# Mutations in a minibinder designed against NIS1

The target was the secreted protein NIS1 from Leotiomycetes.

Target sequence: MRFSTATISSALTALTFLVPANARIAGVAAPAVIAPGTPFVVQLLTENYIQTVYDVSAAFGLSPAPGYQGALGTTIGSVYIGPGKSNILEPLNFTVSIDSDTIYGQKTLTAAVMSLYGVSSSPALTGFNVTVTVGKETSTDYVQSSGSIVF

Starting binder sequence: SSPEAEKEIKELIKELIIIIIRFHFAVYYDPEKAKELNKEIDEKVDEILYVLRAGGGTAKDVEEMRPFLNKIYLEVGEKVKEIVRANQ

Backbone model:
Amino acid sequence: MRFSTATISSALTALTFLVPANARIAGVAAPAVIAPGTPFVVQLLTENYIQTVYDVSAAFGLSPAPGYQGALGTTIGSVYIGPGKSNILEPLNFTVSIDSDTIYGQKTLTAAVMSLYGVSSSPALTGFNVTVTVGKETSTDYVQSSGSIVF
Amino acid sequence: SSPEAEKEIKELIKELIIIIIRFHFAVYYDPEKAKELNKEIDEKVDEILYVLRAGGGTAKDVEEMRPFLNKIYLEVGEKVKEIVRANQ
Repeated sequence: MRFSTATISSALTALTFLVPANARIAGVAAPAVIAPGTPFVVQLLTENYIQTVYDVSAAFGLSPAPGYQGALGTTIGSVYIGPGKSNILEPLNFTVSIDSDTIYGQKTLTAAVMSLYGVSSSPALTGFNVTVTVGKETSTDYVQSSGSIVF
Repeated sequence: SSPEAEKEIKELIKELIIIIIRFHFAVYYDPEKAKELNKEIDEKVDEILYVLRAGGGTAKDVEEMRPFLNKIYLEVGEKVKEIVRANQ
């Protein structure tokens, strides 16, 4: 009689999909080409993480490529994140724009994210960089960061 | 970090691995226990990172330790998932 075993296994599989996962911000993505003066969506990319995370805020900056280590460049936006948008796997979307007189060419888009980790709320200020092109029309194609830096 | 801190961190990581294993099984068999174990994981990682900093580690060292511990957490999760599926 294996009926109860199969029923238990099916229920356990369903629970796996319903258990909330902790998540942290692990990257930034932006359009490969960005038009000056036109709003675009920047994404903060997430990953499953071993600890509870409380993301406080993010600031976004733009600098000439290849950028300057440890610098945000010209601020193009900042956001509060808070508990309702923290610790979730879904990427976070924010609308920002770059100044309408920004010179065309390769730029580094940097996100600086202030987060509190674990039960003790240990702070970390983490940076994510992605190379974009400032040009005529904002593209639908996105590019994303690889790795991170600690401010 | 200091040799004393490194020894302590190795012992704490061993303890963490045990809690991670218990957590991943509890997800399938005892969801209320899984919630308790999730908090224990949270606290143990805090303790490891505290010892790292107190032993002379930098903020950069902490940020390098995070993906290392997270890799252990995720890999144990995949192995437990395989074991649970094999018992069906």

All structures and outcomes below were computed by a prediction model, and none was measured in a laboratory.

## N70L

Binder N70, in helix 3, hydrogen-bonded to the backbone of target N48 and I50 and lay against target Y49. Replacing it with leucine gave a large predicted loss relative to the starting design. L70 still touched N48 and Y49, but the backbone bonds were gone. Contacts also changed elsewhere, with binder R66 losing its bond to target Q51 and binder E63 gaining a salt bridge to target R24. Leucine resembles asparagine in size but has no amide, so it probably left polar backbone groups without a partner.

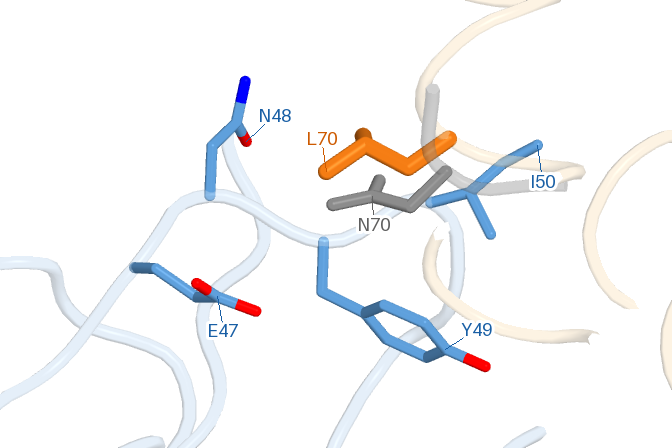
N70L beside target E47, N48, Y49 and I50, with the old side chain in gray, the new one in orange and target residues in blue. Dashes in these pictures mark polar contacts in a single prediction; the text counts only contacts that most of the models share.

## V45H and D46Y

In binder helix 2, V45 rested on target I50 and Q51, while D46 hydrogen-bonded to target Q51, S120 and the backbone of V119 and S120. With both mutations, computed binding went down sharply, and the binder could not be placed reliably. Two rings may have crowded this snug site, although their effects could not be separated.

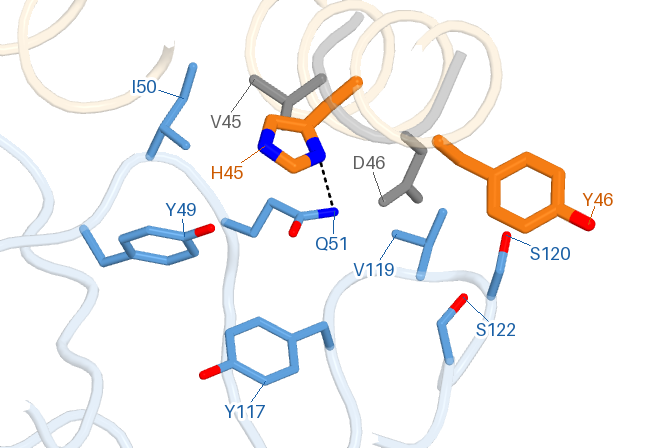
V45H and D46Y near target I50, Q51, V119 and S120.

## L16Q and L74I

Binder L16, in helix 1, contacted target I50, and L74, in helix 3, contacted target N48. The variant scored below the starting design. I74 kept its contact, whereas Q16 only grazed I50. A polar amide is a poor partner for isoleucine, making L16Q the likelier cause, but it was not tested alone.

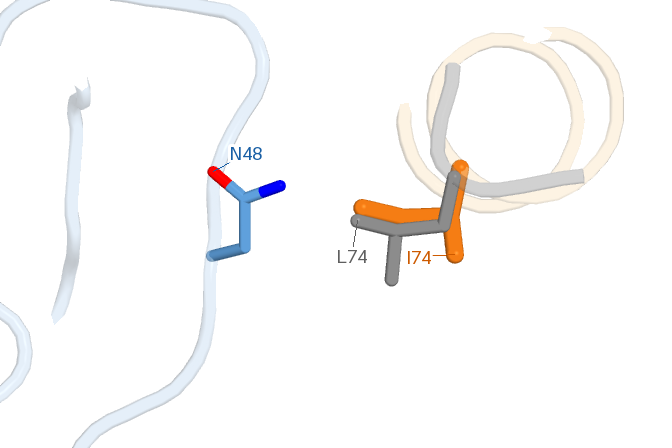
L74I beside target N48.

## I20L and A54Q

Binder I20, in helix 1, lay against target I50, while A54, in helix 2, had no consistent target contact. Together the mutations were predicted to be beneficial, and both were carried forward. L20 remained on I50, Q54 stayed clear of the target, and binder Y73 gained contact with target N48. Leucine may have fitted I50 better, or either mutation may have steadied its helix; the contacts did not settle which.

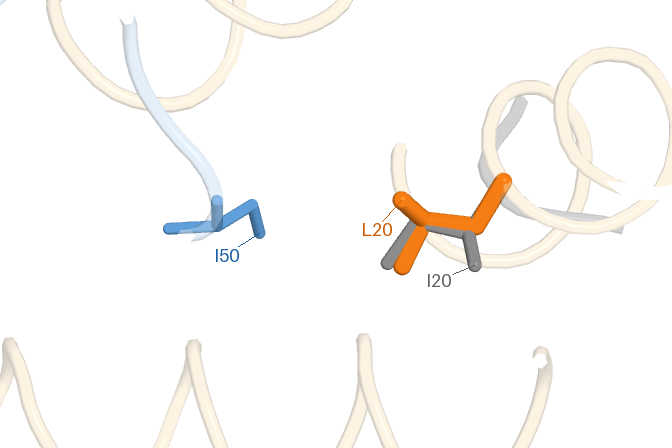
I20L beside target I50.

## N38F and R66Y

Binder N38, in helix 2, touched target P20 and hydrogen-bonded to target N22. R66, in helix 3, lay along target Y49 and Y117. This variant was predicted to bind far worse than the best design so far, and its placement on the target was uncertain. Phenylalanine cannot reproduce the asparagine's bond, and tyrosine lacks arginine's charge and flexibility, so either change could have been responsible.

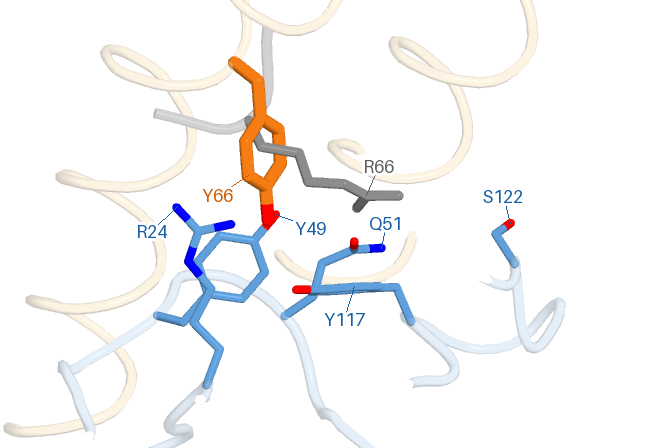
R66Y near target Y49, Q51 and Y117, with the variant overlaid on the earlier design's pose.

## I41L and L74T

Binder I41, in helix 2, contacted target I50, and L74 contacted target N48. Computed binding fell when both were mutated. Neither L41 nor T74 maintained a target contact. Leucine's different branching and threonine's shorter reach probably left gaps, suggesting that shape mattered as well as hydrophobicity.

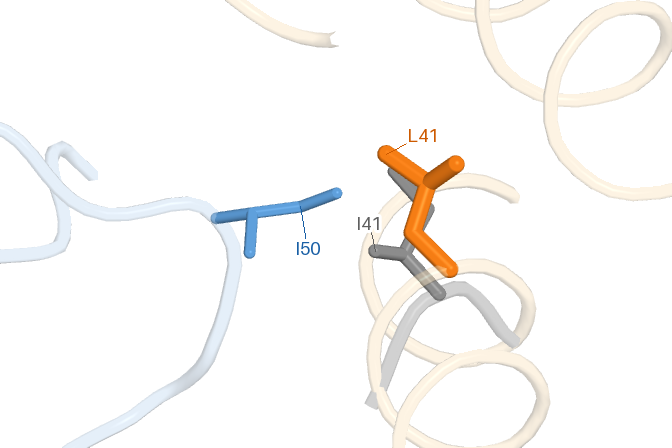
I41L near target I50.

## Y73L

Binder Y73, in helix 3, spanned target N48, Y49 and I50 and hydrogen-bonded to N48. Leucine here was predicted to be deleterious. L73 reached only I50, and the binder shifted, bringing its L69 against I50 too. The tyrosine's broad ring and hydroxyl apparently served a stretch of loop that a smaller aliphatic side chain could not cover.

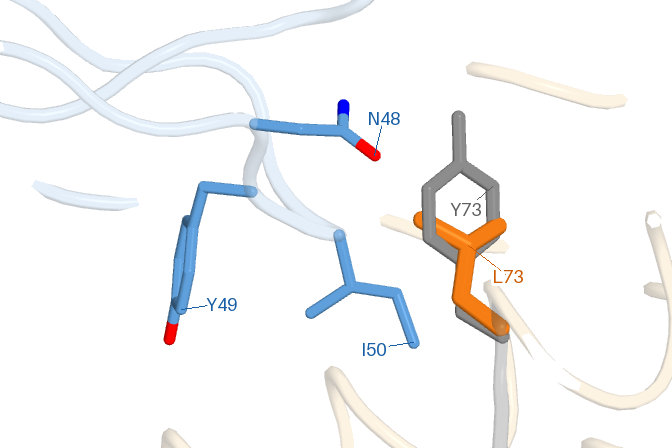
Y73L near target N48, Y49 and I50, with the old binder overlaid on the new pose.

## E63R

Binder E63, in helix 3, touched target V150. Reversing its charge produced a predicted loss. R63 kept the V150 contact, so packing did not explain the result. Glutamate had reached target R24 in the N70L variant, which suggested that a positive charge was less suitable in this neighborhood.

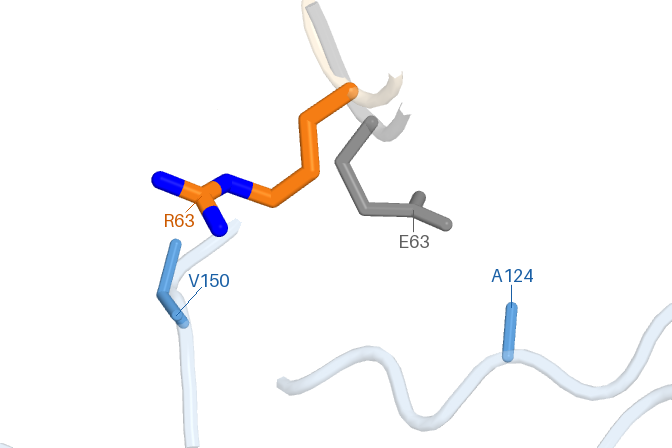
E63R near target A124 and V150.

## A34M and R66L

Binder A34, in helix 2, lightly brushed target V19 and P20, and R66 lay along target Y49 and Y117. The variant scored far below the best design so far, with no dependable binding arrangement. Methionine may have needed more room than was available, or branched leucine may have fitted the tyrosines poorly. Neither mutation was examined separately.

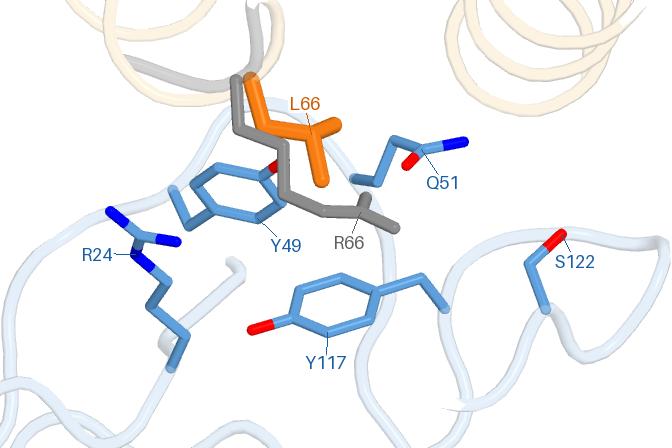
R66L near target Y49, Q51 and Y117, with the variant overlaid on the earlier design's pose.

## L20K and D46Q

Binder L20 contacted target I50, and D46 bonded to target Q51 and the V119–S120 loop segment. A large predicted loss followed, and the model could not dock the variant with confidence. Lysine put a charge at a hydrophobic contact, while glutamine removed the charge from a hydrogen-bonding site and lengthened the side chain. Both plausibly contributed.

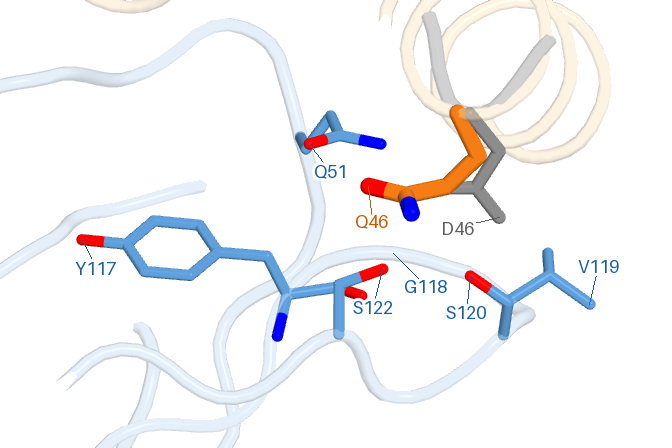
D46Q near target Q51, V119 and S120, with the variant overlaid on the earlier design's pose.

## D46W

Here binder D46 alone was mutated, from a residue that touched target G118 and bonded to Q51, V119 and S120. Computed binding dropped steeply. W46 made only glancing contact with target Q51, S120 and S122, and the binder moved. The bulky indole probably could not fit the site, and it replaced none of the carboxylate's hydrogen bonds.

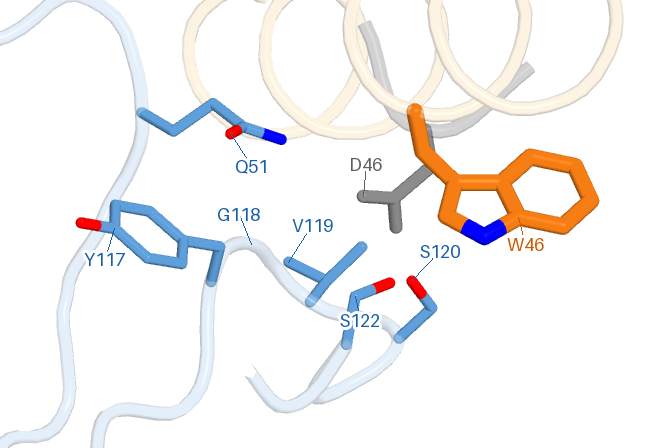
D46W beside target Q51, V119, S120 and S122.

## D46N

This mutation exchanged the carboxylate of binder D46, bonded to target Q51, S120 and the V119–S120 backbone, for an amide of nearly the same size. It was predicted to be strongly deleterious. N46 still bonded to Q51 and S120 but lost the backbone bonds. The binder shifted, its D42 changed bonding partners, and its N38 released target N22.

Size alone therefore seemed insufficient. Both carboxylate oxygens can accept hydrogen bonds from backbone NH groups, an ability missing from every replacement tried at position 46.

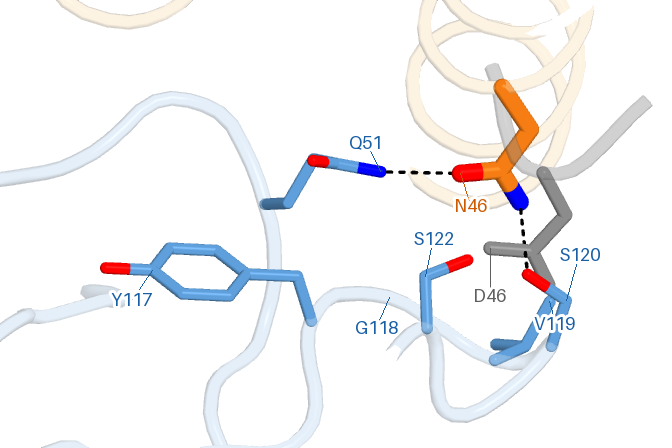
D46N beside target Q51, G118, V119 and S120.

## P67K

Binder P67 sat within helix 3 and had no lasting target contact. Lysine gave a predicted gain and was added to the best design so far. K67 came only marginally into contact with target R24 and S148, but binder E63 now formed a salt bridge with R24. Proline disrupts helical hydrogen bonding, so its removal may have regularized the helix and positioned its neighbors better.

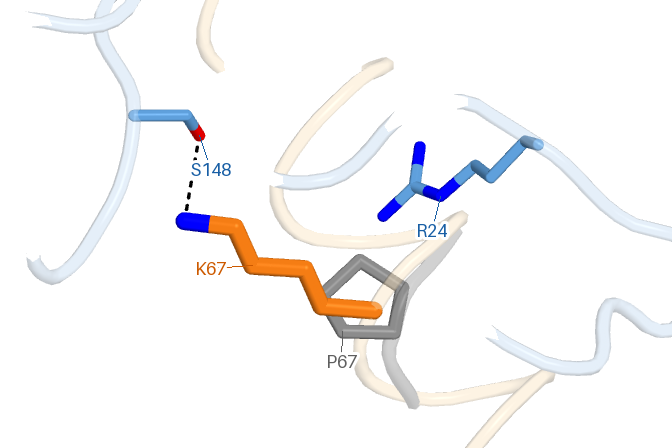
P67K near target R24 and S148.

## P31A

Binder P31, in helix 2, touched target L15. Alanine was predicted to be neutral, and the proline was kept. A31 had no steady contact with the target, which suggested that the L15 contact contributed little. Unlike P67, this proline lay near the start of its helix, where proline is generally well tolerated.

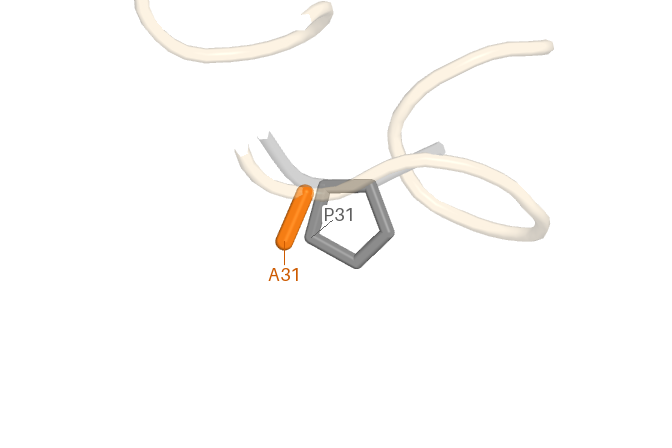
Close-up of P31A, with the old binder overlaid on the new pose and no target residue near enough to draw.

## L49V and R66K

Binder L49, in helix 2, skimmed target Q51. In the best design so far, R66 hydrogen-bonded to target Y49 and Q51 while lying along Y49 and Y117. The double mutant was predicted to bind worse. V49 fell out of contact, K66 stayed against both tyrosines without the hydrogen bonds, and the pose changed. Lysine preserved the charge but perhaps not the bonding geometry of the guanidinium group, although L49V may have shared in the loss.

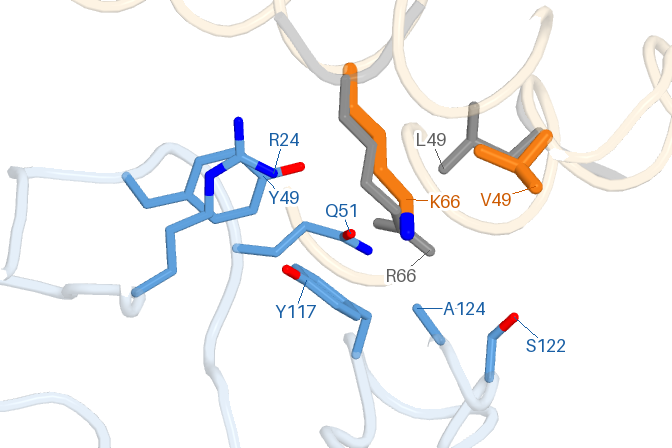
R66K and L49V near target Y49, Q51 and Y117.

## K60G

Binder K60, in helix 3, made only slight contact with target V150. Glycine left computed binding essentially unchanged and was not adopted. G60 remained at the fringe of V150, so the lysine side chain appeared to add little to the interface.

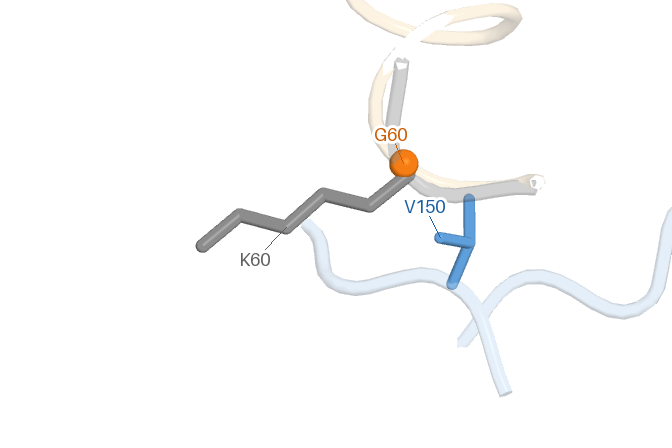
K60G near target V150.

## N70T and Y73I

Binder N70 bonded to the backbone of target N48 and I50, and Y73 covered target N48, Y49 and I50. This pair scored below the best design so far. T70 retained the I50 bond and the Y49 contact but lost the N48 bond, while I73 touched only I50. The binder shifted, leaving its R66 near the like charge of target R24.

Threonine's hydroxyl may have supplied some of the bonding that leucine could not at position 70. The reduced coverage at position 73 echoed Y73L, though the loss could not be assigned to either mutation alone.

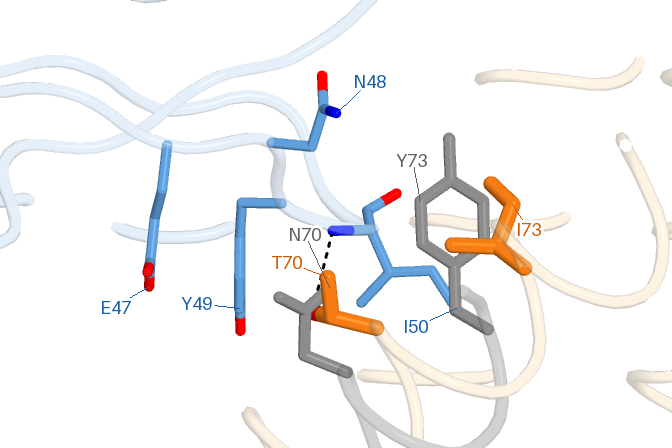
N70T and Y73I beside target N48, Y49 and I50.

## L20M and R66A

Binder L20 rested on target I50, and R66 engaged target Y49, Q51 and Y117. Computed binding went down. M20 only brushed I50, binder L16 lost its I50 contact, and A66 retained just a faint contact with Y49. Looser packing and the missing arginine probably both mattered. The loss was smaller than in the variants containing R66Y or R66L, hinting that those had also suffered from poor fit or from their accompanying mutations.

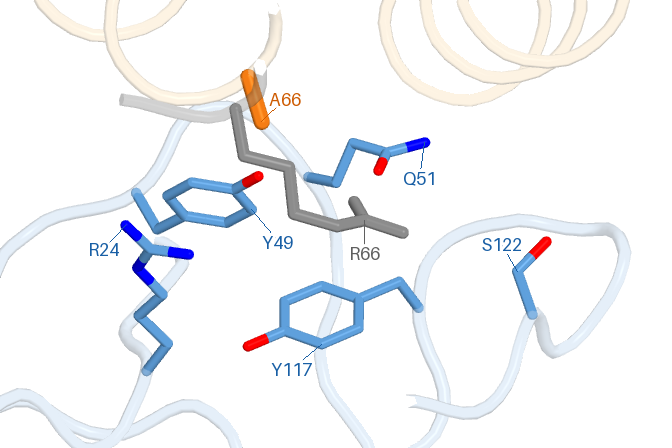
R66A near target Y49, Q51 and Y117.

## The final design

The best design overall carried I20L, A54Q and P67K. It was predicted to bind far better than the starting design, and its interface was modelled with confidence.

Final binder sequence: SSPEAEKEIKELIKELIIILIRFHFAVYYDPEKAKELNKEIDEKVDEILYVLRQGGGTAKDVEEMRKFLNKIYLEVGEKVKEIVRANQ

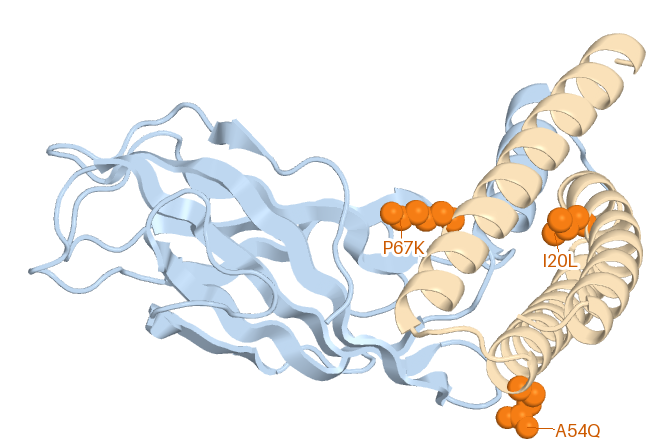
The final complex, with the target in pale blue, the binder in pale orange and side chains that differ from the start as orange spheres.

## What the predictions favored against NIS1

The predictions favored a binder that surrounded the target's N48–T52 loop and bonded to its V119–S120 segment. The clearest requirements were aspartate at binder position 46 and asparagine at 70, both short polar side chains that engaged target backbone. Even D46N caused a large predicted loss, as did N70L. Binder D42 and N38 bonded to target T52 and N22, but D42 was never mutated and N38 never on its own.

Target I50 was best served by hydrophobic side chains, with binder L16, L20, I41 and V45 around it, although the evidence came from paired mutations. Tyrosine was preferred at binder position 73, where it covered target N48 through I50, with binder L74 also against N48. Arginine appeared to suit position 66, beside target Y49, Q51 and Y117, though it too was only replaced in pairs. Near target R24, the predictions preferred glutamate to arginine at binder position 63, and lysine to proline at 67.

The changes to avoid were bulky or uncharged replacements for D46, loss of backbone bonding at position 70, a small aliphatic residue at 73 and, less certainly, polar side chains against target I50. Binder positions 31 and 60 tolerated the substitutions tried, without a predicted gain.